How does a small protein hold on to a patch made largely of nonpolar side chains? There are few hydrogen-bonding partners to steer it, so it has to match the shape of the surface while accommodating the charged groups nearby. Here the target is a polyketide cyclase from an Acidobacteriota bacterium, and the binder is a 74-residue minibinder. Every structure and every effect on binding below is a computed estimate, and none has been measured.

Target sequence: MGKDGVERVSITIDAPIDVVWSVFTDVERWPTWASSFTSVELIDGPMRFGAKARIRQPRLPTLVWEVTKWSPGHSWTWTATSPGARTEASHVLTRSGEGTLAEQSITSSGPLGRVAAFLWRSVTRRYLAIEAAGLKQQSERVAATSRVAAAVKAS

Starting binder: LRAALLDPDSPEGRRIYANLAYYYAVLIEGKPPEGVPIPGPPLTPEEVLEVLEDFEDDEELQEFKEAVRRRIAQ

This is the structural model for those sequences.
């Protein structure tokens, strides 16, 4: 964790960006490929600007996250607040050759945000790594399935 | 009681954070949080200040520390 309360992860995924985007934004399915999530429940609409999700994770407080930046096909940020703390989670996808670079960051602000970031720094780092690896594996599995289906149709 | 020594996976780490959130809600927001009890014995204002001293100041953190200092003086 840097002095600014930021944790980051990046990973290269051997899948087209549109496949990765569809896997990543299907947030209620995250627990099926990322063990860092107990549940993700959309409580206000589908993923879009202003969407809200209740996220339960082991060892972390349950929080409601609101989508505060939304760039379809590319990125989103959602924000959770608690007394004295504001936490932003940024999710950015970029084309990388035939694959995708996925970047995630967690930024905590406010007087208790830095305290929370410090207290949960090891858990946050581990959970980001689990999520990145899970996104890669799930996206590559989906892409491989699509290639097989396309090959069968062409034959 | 140092923030650097806290384990967030422990009941103690969670207790300390819950106390900090309670103090912030009362002293800065002017309303105690409802419905979520702080596990274990409450921290004193002196203990709260001790935890906060491990973090670099900004205007908001200084305001919170000063509010805690005023509580100690009472």
């Amino acid at each position: 964790m840097g002095k600014d309360g930021v944790e980051r992860v990046s990973i290269t995924i051997d899948a087209p960006i549109d496949v990765v985007w569809s896997v990543f934004t299907d947030v209620e399915r995250w627990p099926t490929w990322a063990s860092s999530f107990t549940s993700v429940e959309l409580i206000d609409g589908p993923m879009r600007f202003g969407a809200k999700a209740r996220i339960r994770q082991p060892r972390l407080p349950t929080l409601v996250w609101e989508v505060t930046k939304w760039s379809p096909g590319h990125s989103w940020t959602w924000t959770a607040t608690s007394p004295g703390a504001r936490t932003e989670a940024s999710h950015v996808l970029t084309r990388s050759g035939e694959g995708t670079l996925a970047e995630q960051s967690i930024t905590s602000s406010g007087p208790l945000g830095r305290v929370a970031a410090f207290l949960w720094r090891s858990v946050t780092r581990r959970y980001l790594a689990i999520e990145a690896a899970g996104l890669k594996q799930q996206s590559e599995r989906v892409a491989a399935t699509s290639r097989v289906a396309a090959a069968v149709k062409a034959s | 009681l140092r923030a650097a020594l806290l384990d967030p996976d422990s009941p103690e780490g969670r207790r300390i954070y819950a106390n900090l959130a309670y103090y912030y809600a009362v002293l800065i927001e002017g309303k105690p949080p409802e419905g979520v009890p702080i596990p274990g014995p409450p921290l004193t204002p002196e203990e709260v200040l001790e935890v906060l001293e491990d973090f670099e100041d900004d205007e908001e953190l200084q305001e919170f520390k000063e509010a805690v200092r005023r509580r100690i003086a009472q």

The site centres on a helical stretch of the target that presents Pro111, Leu112, Arg114, Val115, Ala116, Phe118, Leu119 and Trp120, with Arg59, Pro83 and Gly84 on nearby loops. The binder meets it with helix 1, helix 3 and loop residues, and its Asp9 and Asp58 start in salt bridges with target Arg59 and Arg114. Each trial alters the best design so far and is compared with it.

## Trial 1: positions 6, 21 and 60

What happens to binding if p.Leu6Val/p.Ala21Arg/p.Glu60Arg is introduced?

Prediction: Binding decreases, and the starting design stays.

Beforehand, binder Leu6 grazes target Leu119, Ala21 lies at the fringe of Pro83 and Leu112, and Glu60 rests against Pro111. The variant cannot be placed reliably. Arg21 may crowd a nonpolar spot, or the charge reversal at 60 may be unwelcome near target Arg114, but the replacements are not tested separately.

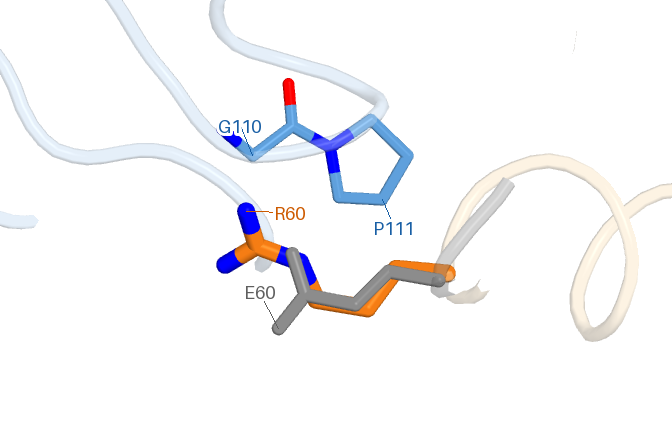
Close-up of p.Glu60Arg by target Gly110 and Pro111, with the old side chain gray, the new one orange and target residues blue. The close-ups each come from a single predicted structure, whose polar contacts are dashed; the text follows the consensus of the predictions, so the two can differ.

## Trial 2: position 8

Does p.Pro8Ile improve or worsen binding?

Prediction: Neither; it looks neutral, and Pro8 is kept.

The binder's loop proline leans on target Trp120. Isoleucine keeps that contact, adds Leu119 and makes a backbone-to-backbone hydrogen bond with it. Giving up proline's rigidity may offset these additions.

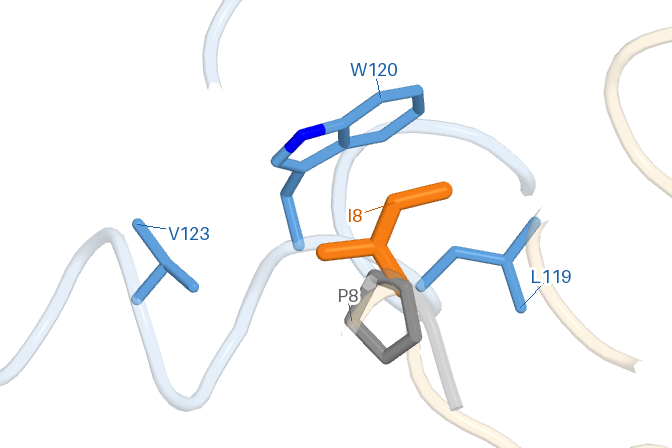
Close-up of p.Pro8Ile with target Leu119, Trp120 and Val123.

## Trial 3: position 61

How does the p.Leu61Met variant fare against the target?

Prediction: It fares better, and Met61 is carried forward.

Both side chains reach from helix 3 to target Pro111, so the visible changes lie elsewhere. Binder Leu20 gains Val115, Phe64 moves from Leu112 to Pro111, and Asp9 loses its packing against Arg59. Unbranched, flexible methionine may let its nonpolar neighbours settle more comfortably.

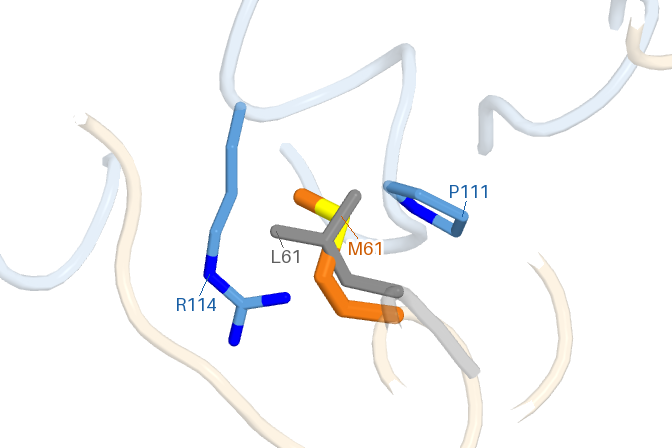
Close-up of p.Leu61Met with target Pro111 and Arg114.

## Trial 4: positions 17, 21 and 24

How does binding shift, if at all, with p.Tyr17Met/p.Ala21Gly/p.Tyr24Gln?

Prediction: It shifts upward, and all three helix 1 replacements are kept.

Met17 covers the same target residues as the tyrosine: Leu112, Val115, Ala116, Leu119 and Trp120. Gly21, like the alanine, only brushes Leu112. Gln24 holds Pro83 and Leu112 but gives up Gly84 and Pro111. Meanwhile binder Leu5 gains Leu119, and Phe64 regains Leu112. Less bulk may help the helix seat itself, though no single replacement can be credited here.

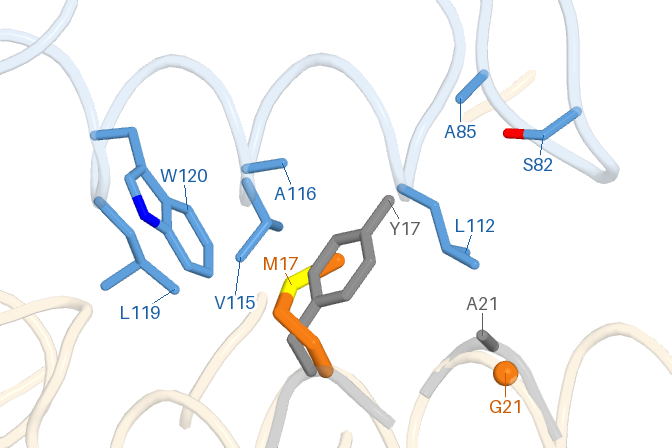
Close-up of p.Tyr17Met/p.Ala21Gly with target residues including Leu112, Val115, Ala116, Leu119 and Trp120.

## Trial 5: positions 8, 55 and 64

Would the binder bind better or worse after p.Pro8Thr/p.Phe55Ile/p.Phe64Gly?

Prediction: Far worse, so none is kept.

Binder Pro8 had covered target Leu119 and Trp120, Phe55 had covered Arg114, Val115 and Phe118, and Phe64 had covered Pro111 and Leu112. No dependable complex emerges for the variant. Losing both rings probably strips away much nonpolar surface, and glycine may also loosen helix 3.

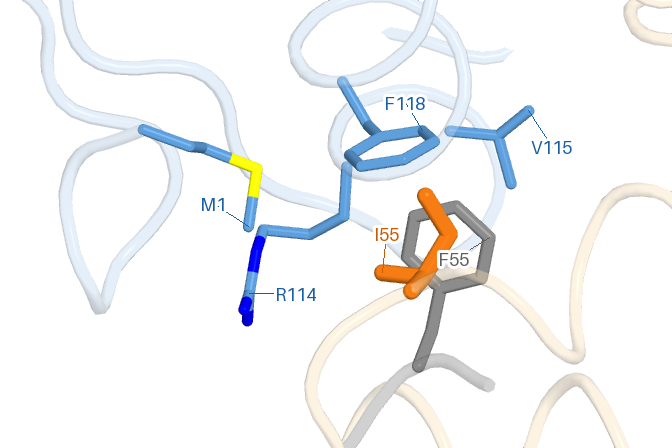
Close-up of p.Phe55Ile with target residues including Arg114, Val115 and Phe118.

## Trial 6: position 25

What does introducing p.Ala25Ser do to binding?

Prediction: Binding stays about where it is, and Ala25 remains.

Neither side chain makes lasting contact with the target from this helix 1 position. A small added hydroxyl presumably has little to gain or disturb here.

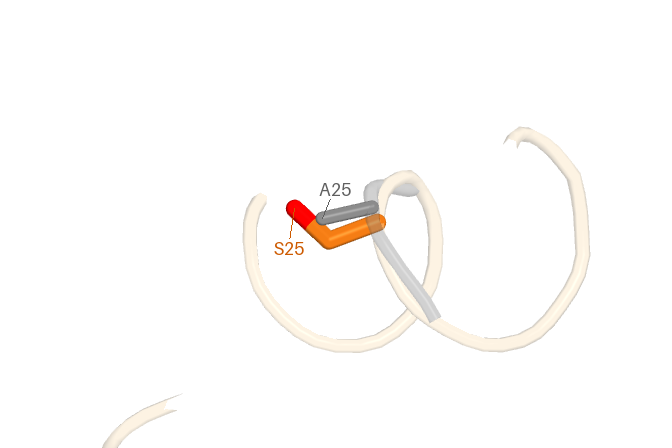
Close-up of p.Ala25Ser, with no target residue near enough to draw.

## Trial 7: position 61

Is binding improved or worsened by p.Met61Asp?

Prediction: It is greatly worsened, and Met61 stays.

Methionine lies against target Pro111, whereas the aspartate variant has no trustworthy placement. Burying a short, charged side chain against a proline ring would cost it its water without offering a partner. Together with the leucine result, this suggests that position 61 needs nonpolar reach.

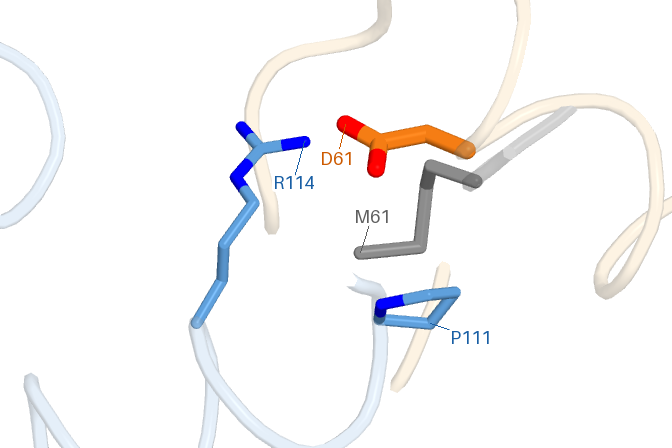
Close-up of p.Met61Asp with target Pro111 and Arg114, the variant laid onto the earlier design's pose.

## Trial 8: positions 17 and 36

How does p.Met17Phe/p.Val36Phe compare with the best design so far?

Prediction: It fares far worse and is set aside.

The binder sits differently on the target. Phe17 retains Leu112, Val115, Ala116 and Leu119 but loses Trp120. Loop position 36, previously without steady contact, now meets Pro111 and Leu112. Either ring could drive the rearrangement, and the new nonpolar contacts evidently do not make up for it.

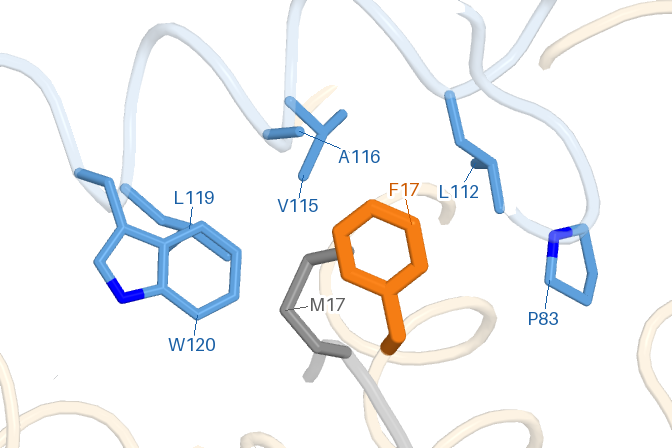
Close-up of p.Met17Phe with target Pro83, Leu112, Val115, Ala116, Leu119 and Trp120.

## Trial 9: positions 20 and 21

Which way, if any, does binding move with p.Leu20Lys/p.Gly21Phe?

Prediction: It moves sharply downward, so Leu20 and Gly21 remain.

Binder Leu20 had nestled against target Leu112 and Val115, with Gly21 just reaching Leu112. The variant's position on the target is unresolved. Lysine brings charge to a nonpolar patch, and phenylalanine adds a ring where there was no side chain; either could prevent a close approach.

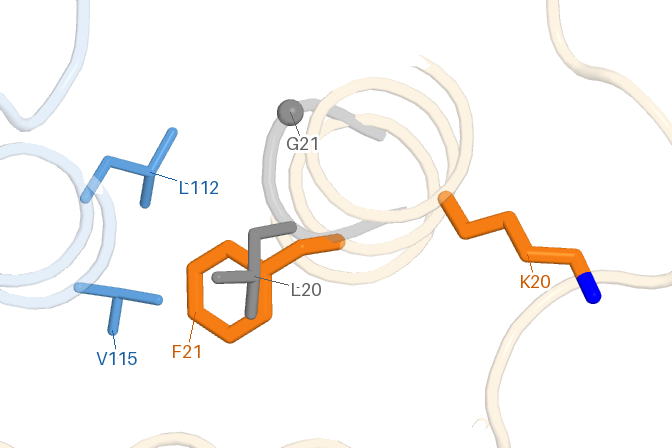
Close-up of p.Leu20Lys/p.Gly21Phe with target Leu112 and Val115, the variant laid onto the earlier design's pose.

## Trial 10: positions 5, 20 and 56

Is binding stronger or weaker after p.Leu5His/p.Leu20Arg/p.Glu56Met?

Prediction: Much weaker, and the variant is dropped.

Before the change, binder Leu5 touches target Phe118 and Leu119, Leu20 touches Leu112 and Val115, and Glu56 forms a hydrogen bond to Arg114 involving backbone. Afterwards no convincing arrangement is found. A positive charge at 20 is again a suspect, but so are the more polar residue at 5 and the loss of an acid near Arg114.

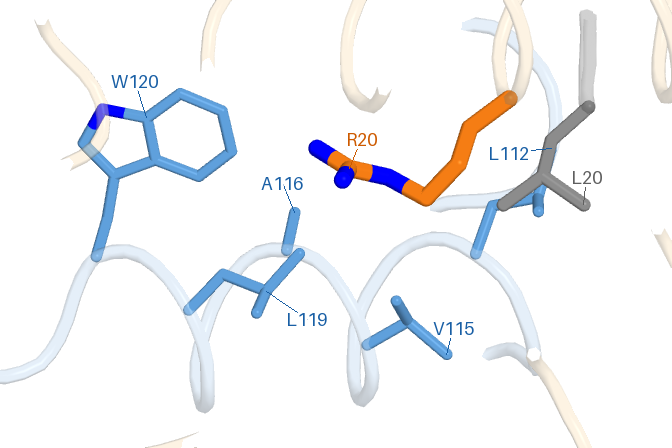
Close-up of p.Leu20Arg with target Leu112, Val115, Ala116, Leu119 and Trp120.

## Trial 11: positions 8 and 62

What becomes of binding when p.Pro8Arg/p.Gln62Arg is introduced?

Prediction: Binding increases greatly, and both arginines are carried forward.

Pro8 had rested on target Leu119 and Trp120, while Arg8 only skims Leu119, Ser122 and Val123. Position 62, in helix 3, has no steady target contact before or after. Binder Ile16 gains Leu119, and Leu5 loses Phe118. These contacts do not explain so large a predicted gain, and it cannot be assigned to either arginine.

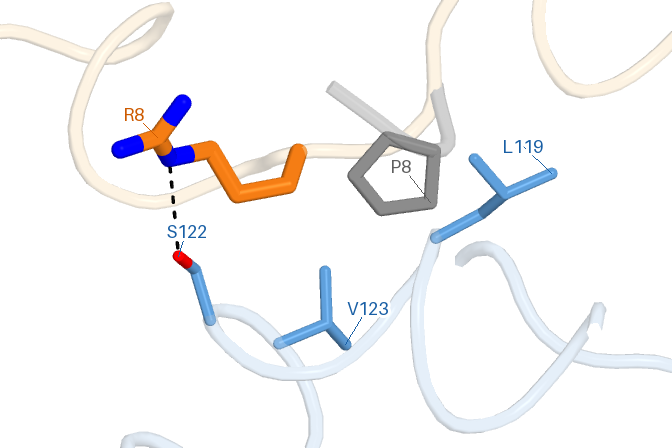
Close-up of p.Pro8Arg with target Leu119, Ser122 and Val123, the old binder laid onto the new pose.

## Trial 12: position 64

Does p.Phe64Leu help or hurt binding?

Prediction: It hurts, and Phe64 is retained.

The ring spans target Pro111 and Leu112, but leucine reaches only Pro111. Binder Val51 gains Val115, Phe55 gains Arg114, and Asp58 adds a hydrogen bond to the Gly110 backbone, apparently without compensating. This helix 3 position seems to need the breadth of the larger side chain.

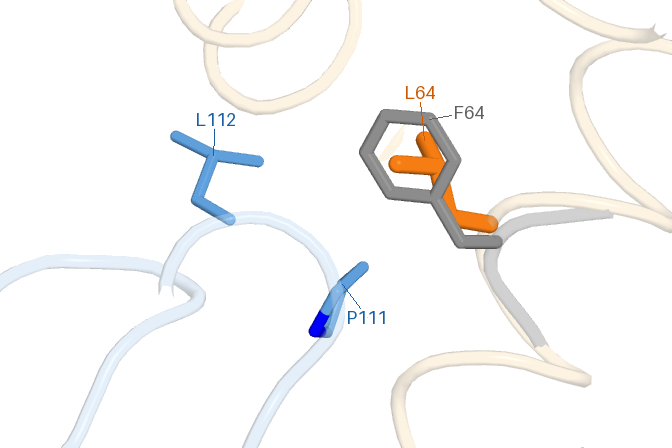
Close-up of p.Phe64Leu with target Pro111 and Leu112.

## Trial 13: positions 7 and 55

How well does the p.Asp7Val/p.Phe55Met variant do against the target?

Prediction: It does worse, so neither replacement stays.

Binder Asp7 lightly contacts target Arg59 and Val123, while Val7 has no steady partner. Met55 keeps Val115 but trades Phe118 for Arg114. The loss of contact between aromatic rings is a plausible cause, as is removing a negative charge near Arg59.

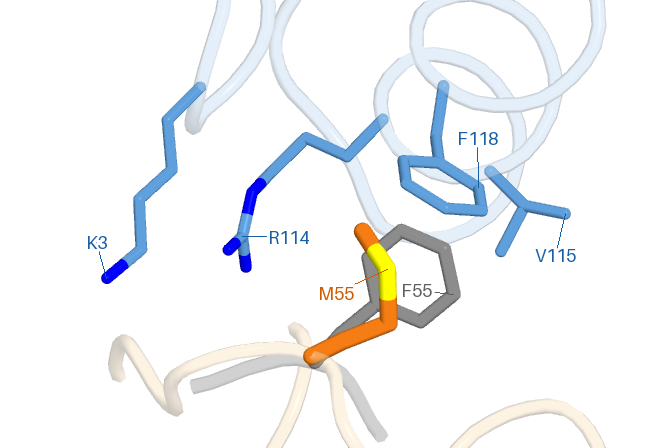
Close-up of p.Phe55Met with target Lys3, Arg114, Val115 and Phe118.

## Trial 14: positions 14, 52 and 57

Is there any shift in binding with p.Arg14Ile/p.Leu52Ile/p.Asp57Ser?

Prediction: It shifts downward, and the best design so far stands.

The binder adopts another pose. Position 14, in helix 1, leaves target Trp120 for Pro83. The faint contacts of position 52, in helix 2, move from Val115 to Leu119, and those of loop position 57 from Arg114 to Ser122. Arginine lying against tryptophan and an acid near Arg114 may both have helped fix the earlier orientation.

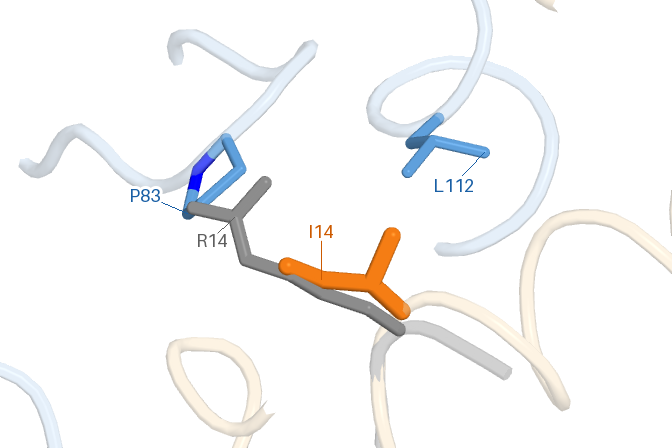
Close-up of p.Arg14Ile with target Pro83 and Leu112, the old binder laid onto the new pose.

## Trial 15: positions 8 and 17

Would p.Arg8Pro/p.Met17Phe make the binder bind better or worse?

Prediction: Worse, so Arg8 and Met17 stay.

The restored proline sits against target Trp120 and Val123, more closely than arginine met its partners. Phe17 keeps Leu112, Ala116 and Trp120 but loses Val115 and Leu119, and binder Ile16 also loses Leu119. The ring seems to cover this patch less fully than methionine, although the reversion at 8 may contribute.

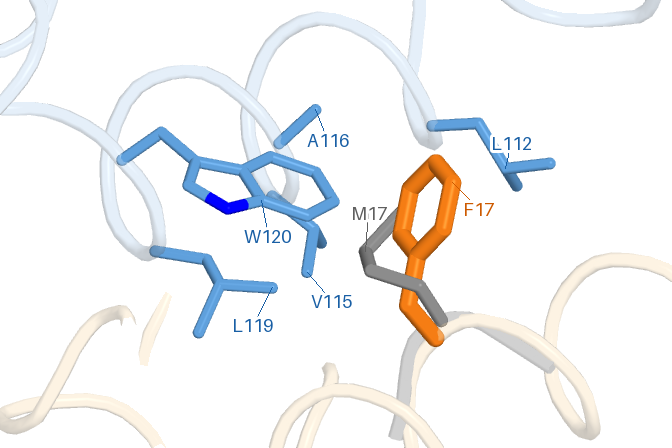
Close-up of p.Met17Phe with target Leu112, Val115, Ala116, Leu119 and Trp120.

## Trial 16: position 17

What happens to binding with p.Met17Tyr?

Prediction: Binding decreases steeply, and Met17 is kept.

Tyrosine adds a hydrogen bond to the backbone of target Leu112 and still meets Ala116, Leu119 and Trp120, but it loses Val115. Binder Ala3 gains Phe118 and Asp9 forms a hydrogen bond to Trp120, while Ile16 loses Leu119. This lone replacement agrees with the phenylalanine variants in suggesting that a flexible chain fits here better than a rigid ring.

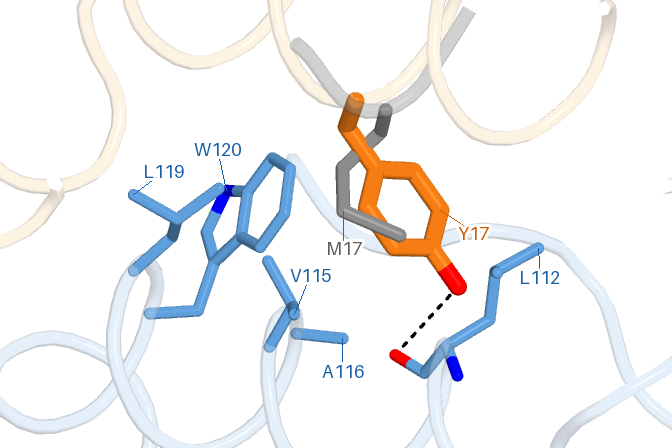
Close-up of p.Met17Tyr with target Leu112, Val115, Ala116, Leu119 and Trp120.

## The resulting design

The best design overall comes from trial 11 and carries p.Pro8Arg/p.Tyr17Met/p.Ala21Gly/p.Tyr24Gln/p.Leu61Met/p.Gln62Arg. It is predicted to bind far better than the starting design, and its interface is modelled with confidence.

Final binder: LRAALLDRDSPEGRRIMANLGYYQAVLIEGKPPEGVPIPGPPLTPEEVLEVLEDFEDDEEMREFKEAVRRRIAQ

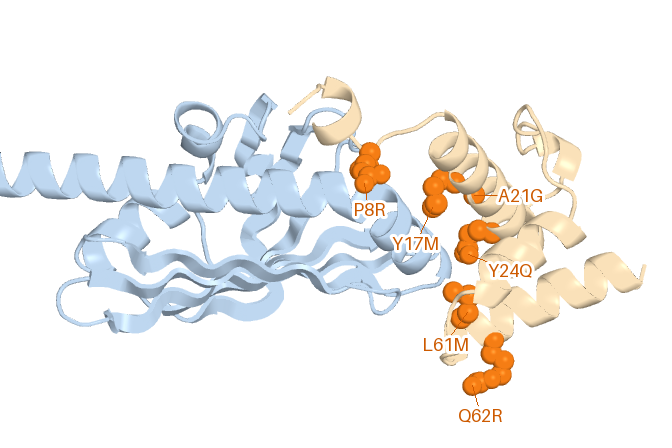
The whole final complex, with the target pale blue, the binder pale orange and the side chains that differ from the start as orange spheres.

## What does this target want from a binder?

The predictions favor well-fitted nonpolar cover along the target helix from Pro111 to Trp120. Binder Met17 is central, spanning Leu112, Val115, Ala116, Leu119 and Trp120, with Leu20 and Ile16 alongside. At Pro111, they favor flexible methionine at 61 and a broad ring at 64 that also reaches Leu112. Phe55 against Val115 and Phe118, a tiny residue at 21 and Gln24 by Pro83 are favored too, though only from combined replacements.

Around this core, the favored design keeps Glu56 and Asp58 paired with target Arg114, Asp9 by Arg59, Arg14 against Trp120 and Glu60 against Pro111. The arginines at 8 and 62 are favored as a pair, for reasons the contacts leave open.

The predictions argue against tyrosine at 17, aspartate at 61 and a smaller side chain at 64. Less directly, they disfavor phenylalanine at 17, positive charge at 20, bulk at 21 and loss of the ring at 55. An extra hydrogen bond is not enough to improve predicted binding here, especially when it comes at the expense of nonpolar fit.